Researcher: The target is a cupin type-2 domain-containing protein from Veillonella seminalis. The site mixes acidic loops, lysines and aromatic rings, so a binder must accommodate both charged and greasy surfaces. Ours is a nanobody, and numbering runs sequentially along each chain, not by an antibody scheme.

Target: MANNIQELTNKEVQTVAVDKQADVKDLNSISAFPVGEFNKDYAQYFSGKSWLAPLNNEEVGIHNVTFEPTSRNDWHVHHGAGQILVVVGGKGWYQEAGKPAQALATGDVVYIAPEIKHWHGATADSYFSHLAMTVHKEGVSVTWMEPVTDAEYKDLKWEHK

Starting nanobody: QVQLVESGGGLVQAGGSLRLSCAVSGRTDSIKAFGWFRQAPGKEREFVAGITWSGRLSYVADSAKGRFTISRDNAKNSVYLQMDSLKPEDTALYYCAASLKYPAYGFDPEAFYNYWGQGTQVTVSS

The two are predicted to dock like this:
Amino acid sequence: MANNIQELTNKEVQTVAVDKQADVKDLNSISAFPVGEFNKDYAQYFSGKSWLAPLNNEEVGIHNVTFEPTSRNDWHVHHGAGQILVVVGGKGWYQEAGKPAQALATGDVVYIAPEIKHWHGATADSYFSHLAMTVHKEGVSVTWMEPVTDAEYKDLKWEHK
Amino acid sequence: QVQLVESGGGLVQAGGSLRLSCAVSGRTDSIKAFGWFRQAPGKEREFVAGITWSGRLSYVADSAKGRFTISRDNAKNSVYLQMDSLKPEDTALYYCAASLKYPAYGFDPEAFYNYWGQGTQVTVSS
């Protein structure tokens, strides 16, 4: 595949604790991309744990974002540019305000237009990993809103395709 | 180790301008992003503007949009905040901050920043 994938494959898959006693081997099978470090910097905007691996920081910013089961970000809006999600492992959700949640699986691509209120995260029974791609330019930002409540989350039924 | 020293604060009349500078020293090769924050008396510190080391990604908070401009001069290891059309509400202690990471979700969380300056006072009289 592409040179970037070969470089990532040649690096050891980072290991991360996955439950009470941490079986880091399970995390190594989520995707071909690095898991990176615990998302300390933005943790206040997430329900549950997530990890960030920077993959590209030039014209298009690319991070691999990994969620533990049930983990999800708060409702939020992108300003100035949209975002593209490419699902690389596990099962997840994407939802725009006022619309039904969309089940996501590996290989799915979601374009999120600027100013659309949305959230994304893992299903209750799966880790979820996606690339997040955003054009780097002046004025690009995120406004974080309310958490996705357990009540909103628990009734979702994963039906892909 | 990275050190940040702000300068350029002072007293200015409403409608005036100031340019704040942040001199960056130490191991600057690891820095990926900068931010400006401010804290008015009795208020929590708030985000003002952020920029990546490359300058490709930047953002100015809504309260300052159109009036403040963030820029950097990597050759001089400096970050600037040009403040125009100043208002008494802009009175605050202004802090420069630096991060070792590119912002995945914007510049505004304080947790994103690893190093902070001591601040420079801006006072805008009516």

Modeller: Every structure and outcome here is a model's prediction, with no experiment behind it. Each design is compared with the current lead, initially the starting nanobody.

Researcher: Take L57I. The binder's Leu57, in CDR2, rests against the target's His136 and Val140.

Modeller: This is expected to reduce affinity sharply, and the model cannot place the binder reliably. Isoleucine is just as greasy but branches closer to the backbone, which may crowd a stretch where the neighbouring residues hydrogen-bond to the target's main chain.

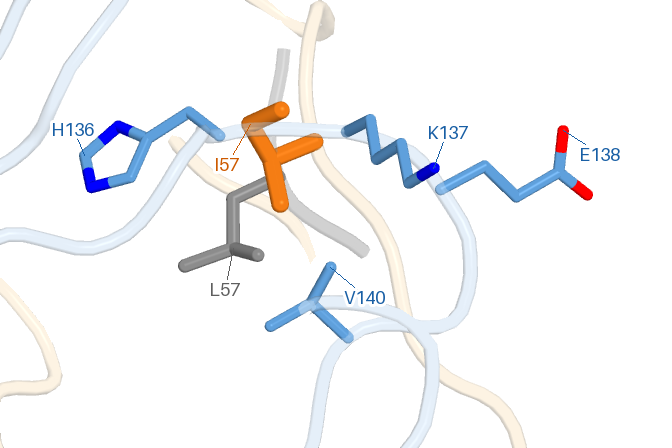
L57I is overlaid on the starting pose near the target's His136 and Val140, with the old side chain gray, the new one orange and target residues blue. Each close-up shows one of several predicted models, with close polar atoms joined by dashes; a bond that most other predictions lack is treated as absent in the text.

Researcher: What about Y105D in CDR3? The binder's Tyr105 lies against the target's Tyr42, Phe46, Leu52 and Trp144, and its backbone hydrogen-bonds to Tyr42.

Modeller: It is far inferior by the score, with no dependable binding arrangement. Aspartate would remove the ring and put a charge among hydrophobic side chains, probably a costly exchange.

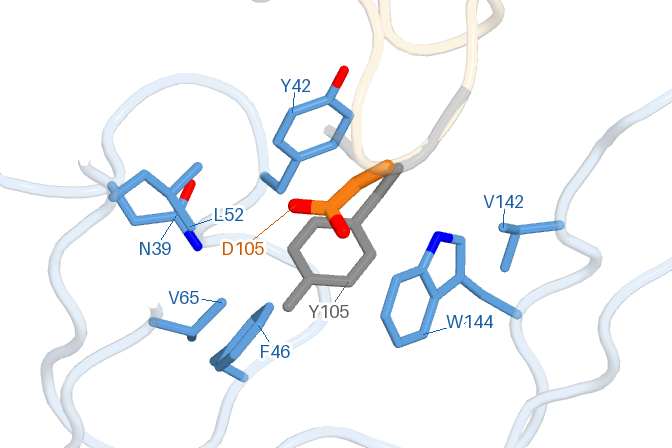
Y105D is overlaid on the starting pose among the target's Tyr42, Phe46, Leu52 and Trp144.

Researcher: And S54N? The binder's Ser54, in CDR2, has no consistent contact with the target.

Modeller: The replacement is predicted to improve binding, and this design becomes the current lead. Asn54 hydrogen-bonds to the backbone of the target's Asn57, presumably because its amide reaches further than serine's hydroxyl. Elsewhere, the binder's Arg56 gains contact with Glu58 and a salt bridge to Glu59, while its Ala104 now meets Leu52.

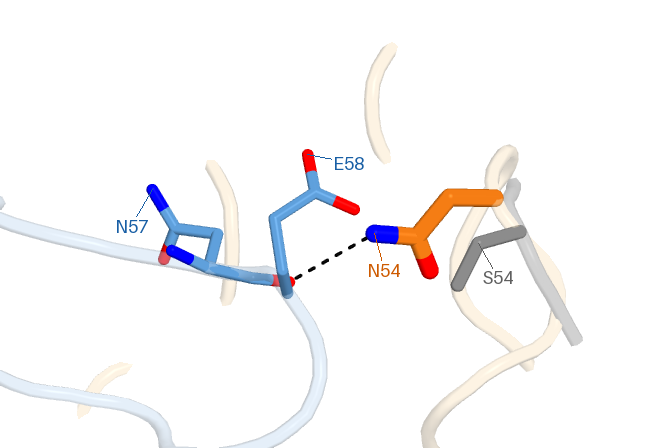
S54N is shown beside the target's Asn57 and Glu58.

Researcher: How does Y105I fare, replacing the tyrosine that sits against the target's Tyr42, Phe46, Leu52 and Trp144?

Modeller: A large drop in affinity is expected, and the position of the binder is uncertain. Hydrophobicity alone seems insufficient, perhaps because isoleucine lacks the reach and flat face of a ring.

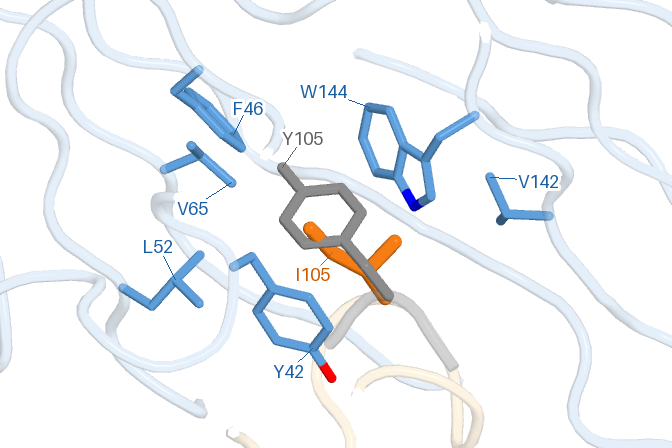
Y105I is shown with the target's Tyr42, Phe46, Leu52 and Trp144.

Researcher: Consider R56G, L57D and Y105S together. The binder's Arg56 forms salt bridges with the target's Glu58 and Glu59, and a main-chain hydrogen bond with Lys137. Leu57 covers His136 and Val140, and Tyr105 occupies the aromatic cluster.

Modeller: The combination is predicted to impair binding severely, and no credible complex emerges. It removes charge pairing and hydrophobic contact at once, so the blame cannot be assigned to one replacement.

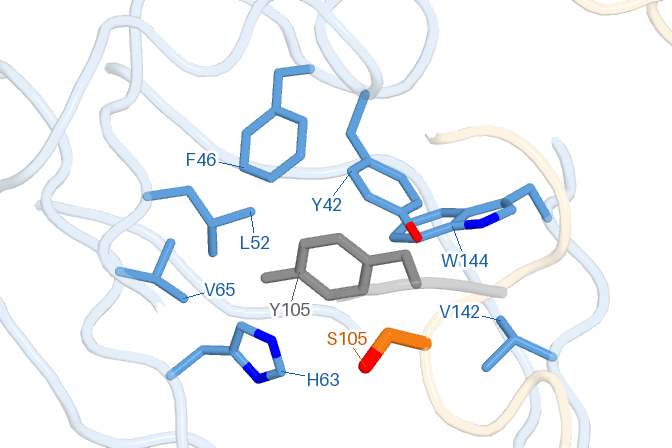
Y105S is shown near the target's Tyr42, Phe46, Leu52 and Trp144.

Researcher: What of N54L, A111H and F112D? The binder's Asn54 bonds to the backbone of the target's Asn57. In CDR3, Ala111 touches Asp41, and Phe112 touches Asp41 and Tyr42.

Modeller: By the score this design is much inferior, and its placement is unreliable. Leucine cannot make the amide's hydrogen bond, and Asp112 would bring negative charge beside the target's Asp41. Either could matter, as could the histidine.

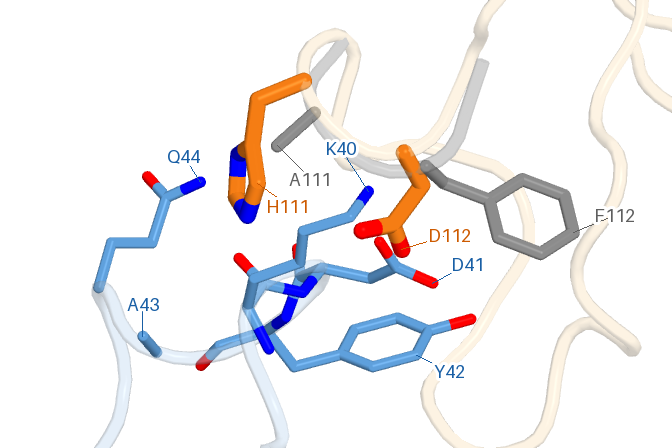
A111H and F112D are overlaid on the lead's pose near the target's Lys40, Asp41 and Tyr42.

Researcher: Now R56V, Y102T and A111D. The binder's Arg56 pairs with the target's Glu58 and Glu59, Tyr102 in CDR3 leans on Asn57, and Ala111 sits against Asp41.

Modeller: These are expected to reduce affinity greatly, leaving the model without a convincing fit. Lost salt bridges, a missing ring and repulsion from the target's Asp41 are all plausible causes that this design cannot separate.

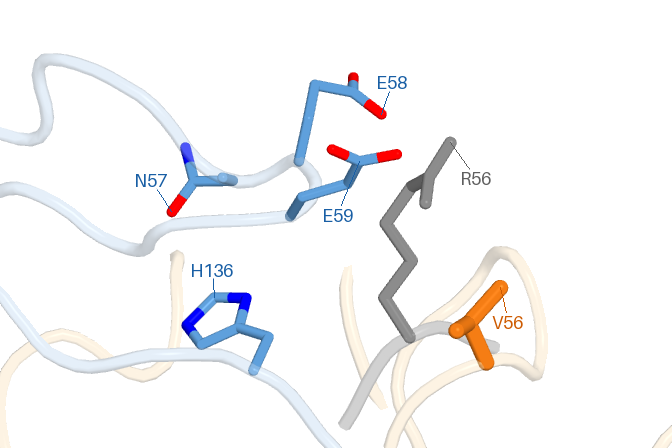
R56V is overlaid on the lead's pose beside the target's Glu58 and Glu59.

Researcher: What happens with W53S, Y102W and A111V? The binder's Trp53, in CDR2, makes no lasting target contact, while Tyr102 meets the target's Asn57 and Ala111 meets Asp41.

Modeller: The design is superior by the score and takes over as the current lead, carrying all three replacements. Trp102 spans the target's Pro54 and Asn57, and Val111 reaches Lys40 as well as Asp41. Ser53 also stays clear of the target. The larger side chains at 102 and 111 may cover more surface, though neither can be credited alone. The gain comes despite the binder's Lys101 losing a salt bridge to Glu37 and its Pro109 losing contact with Tyr45.

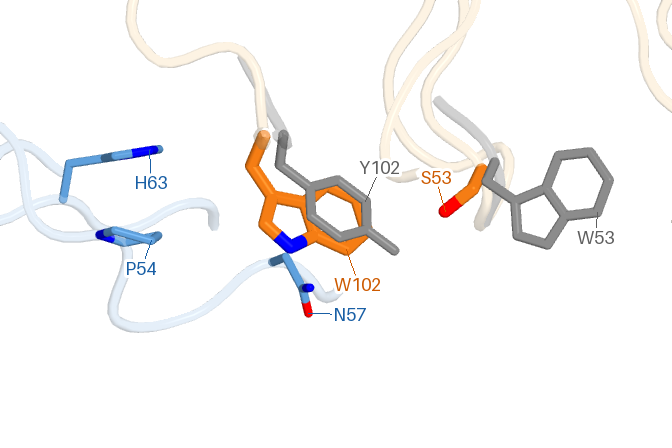
Y102W and W53S are shown with the target's Pro54, Asn57 and His63.

Researcher: Take L57D, K101Y and V111P. The binder's Leu57 lies on the target's His136 and Val140. Lys101, in CDR3, forms a salt bridge with Asp41 but is near the like charge of Lys40, and Val111 touches both.

Modeller: Binding is predicted to be badly impaired, with no trustworthy structure for the complex. Aspartate seems ill suited to lying against valine, tyrosine gives up the salt bridge, and proline could distort the loop. Their separate contributions are unknown.

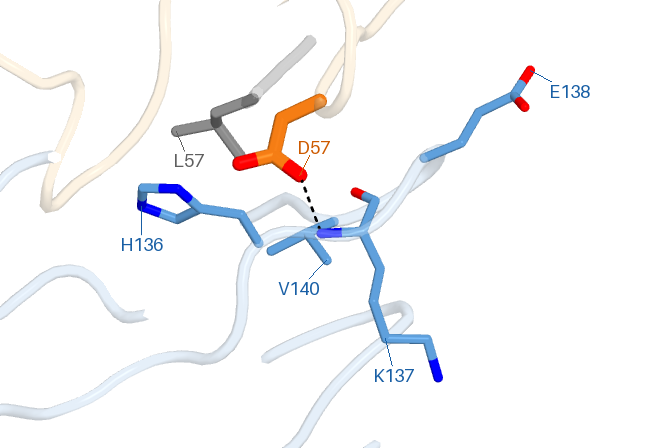
L57D is shown near the target's His136, Glu138 and Val140.

Researcher: How about Y105I on this lead? The binder's Tyr105 still contacts the target's Tyr42, Phe46, Leu52 and Trp144, with its backbone bonded to Tyr42.

Modeller: It is far inferior by the score, but this time there is a structure to inspect. Ile105 keeps contact with Tyr42, Phe46 and Trp144, yet loses Leu52 and the backbone hydrogen bond. The binder's Asp108 gains a hydrogen bond to Tyr45, while its Arg56 loses the salt bridge to Glu59. I infer that isoleucine fills the cluster incompletely and seats the loop differently.

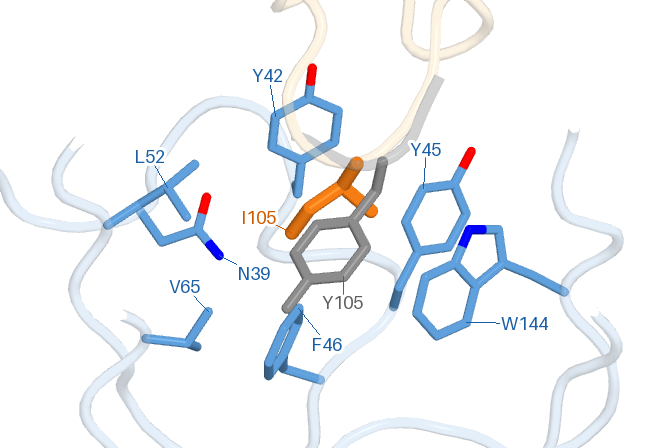
Y105I is shown among the target's Tyr42, Tyr45, Phe46, Leu52 and Trp144.

Researcher: And S58D in CDR2? The binder's Ser58 shares a main-chain hydrogen bond with the target's Gly139.

Modeller: Affinity is expected to fall steeply, and the model finds no secure placement. The backbone contact does not explain this, since aspartate could make it too. Repulsion from the target's nearby Glu138 is one possibility.

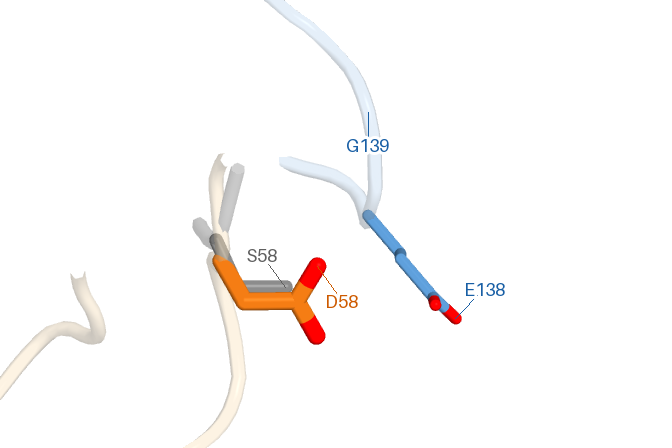
S58D is overlaid on the lead's pose beside the target's Glu138 and Gly139.

Researcher: What does Y105D do in this background, where the binder's tyrosine is bordered by the target's Tyr42, Phe46, Leu52 and Trp144?

Modeller: It is again predicted to impair binding heavily, with the complex left in doubt. The changes carried forward apparently cannot offset trading this ring for a carboxylate that would have to shed water.

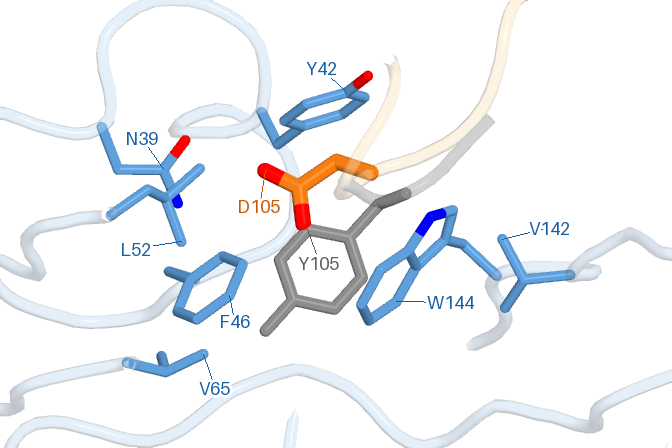
Y105D is overlaid on the lead's pose among the target's Tyr42, Phe46, Leu52 and Trp144.

Researcher: Consider R56Y, K101L and P109L. The binder's Arg56 pairs with the target's Glu58 and Glu59, Lys101 pairs with Asp41, and Pro109 in CDR3 rests on Tyr42.

Modeller: The score marks this design as greatly inferior, and its orientation is unresolved. Both loops lose a positive charge facing acidic residues, and replacing proline may loosen CDR3. Any of these could contribute.

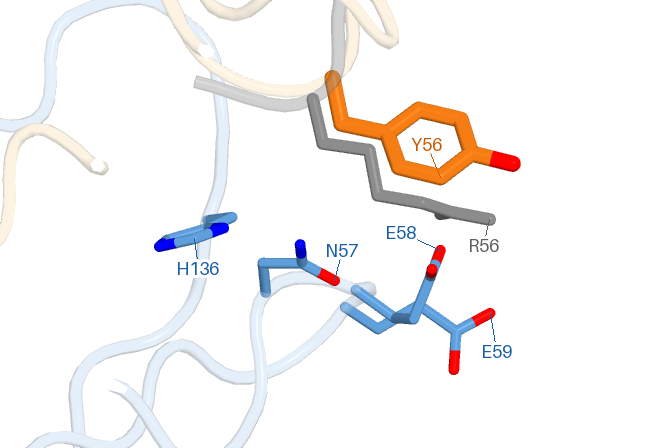
R56Y is overlaid on the lead's pose near the target's Glu58 and Glu59.

Researcher: What about L57Y, at the binder's leucine against the target's His136 and Val140?

Modeller: This is expected to reduce affinity, though less drastically. Tyr57 keeps both contacts and adds a hydrogen bond to the backbone of Val140, so the contacts do not account for the decline. Taken with the isoleucine design, it suggests that leucine's particular shape suits this spot.

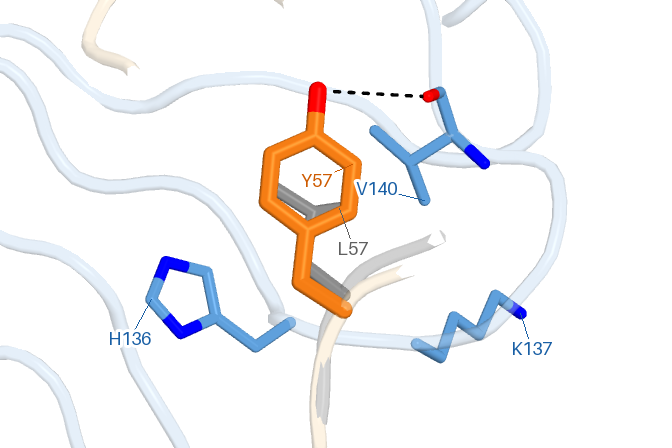
L57Y is shown with the target's His136, Lys137 and Val140.

Researcher: And K101R? The binder's Lys101 forms a salt bridge with the target's Asp41 while sitting close to Lys40.

Modeller: That replacement is expected to enhance affinity, making this the current lead. Arg101 keeps the salt bridge and now also lies snugly against Asp41, although the like charge of Lys40 remains near. Its broad guanidinium group probably engages the aspartate more fully than lysine's amine does.

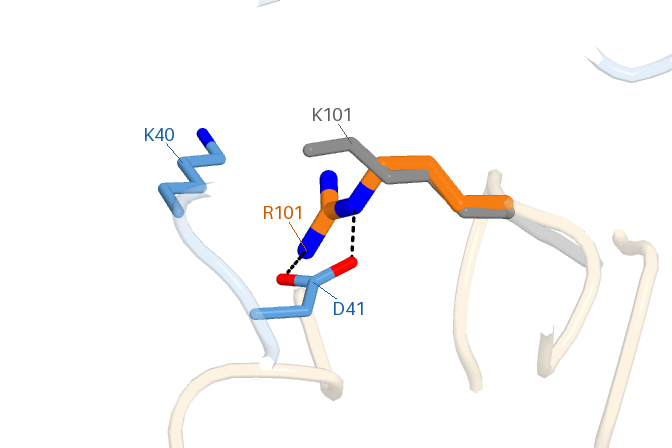
K101R is shown beside the target's Lys40 and Asp41.

Researcher: Take N54D, P103F and V111L. The binder's Asn54 bonds to the backbone of the target's Asn57, Pro103 in CDR3 only grazes Tyr42, and Val111 touches Asp41.

Modeller: Together they are predicted to impair binding substantially, and no reliable arrangement is found. Aspartate loses the amide's hydrogen-bond donor and adds negative charge near the target's Glu58, while the bulkier residues could disturb CDR3. No single cause is isolated.

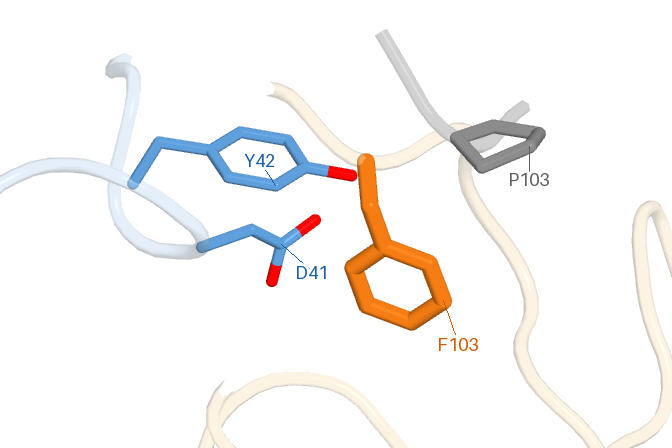
P103F is overlaid on the lead's pose near the target's Asp41 and Tyr42.

Researcher: Which design is best overall?

Modeller: The one carrying W53S, S54N, K101R, Y102W and A111V. It is far superior to the starting nanobody by the score, and its interface is predicted with confidence.

Final nanobody: QVQLVESGGGLVQAGGSLRLSCAVSGRTDSIKAFGWFRQAPGKEREFVAGITSNGRLSYVADSAKGRFTISRDNAKNSVYLQMDSLKPEDTALYYCAASLRWPAYGFDPEVFYNYWGQGTQVTVSS

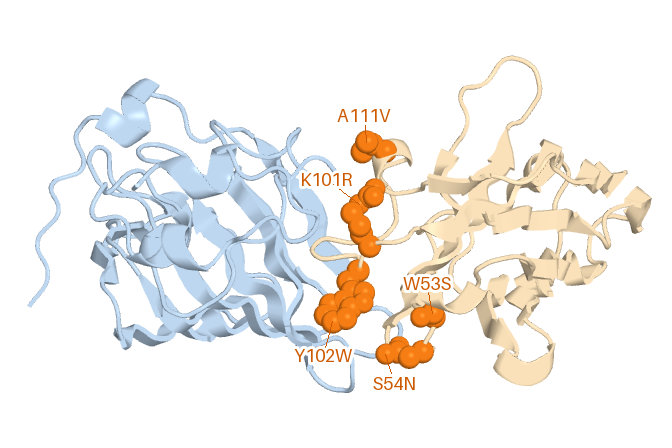
The whole final complex is shown with the target pale blue, the binder pale orange and the side chains that differ from the start as orange spheres.

Researcher: So what does this target want from a binder?

Modeller: In CDR3, the predictions favor tyrosine at binder position 105, set against the target's Tyr42, Phe46 and Trp144, with the backbone of residues 104 to 106 hydrogen-bonded to Tyr42. They prefer arginine to lysine at 101, facing Asp41. Trp102 over the target's Pro54 and Asn57, and Val111 against Asp41, are supported only as part of a combination.

In CDR2, they favor asparagine at 54 for the backbone of the target's Asn57, and leucine at 57 against His136 and Val140. The binder's Arg56 and Ser58 make main-chain bonds to Lys137 and Gly139. Arg56 also complements Glu58 and Glu59, although it is never replaced alone.

The predictions argue against aspartate or isoleucine at 105, isoleucine or tyrosine at 57, and aspartate at 58. More tentatively, they discourage removing positive charge or adding negative charge opposite the target's acidic loops.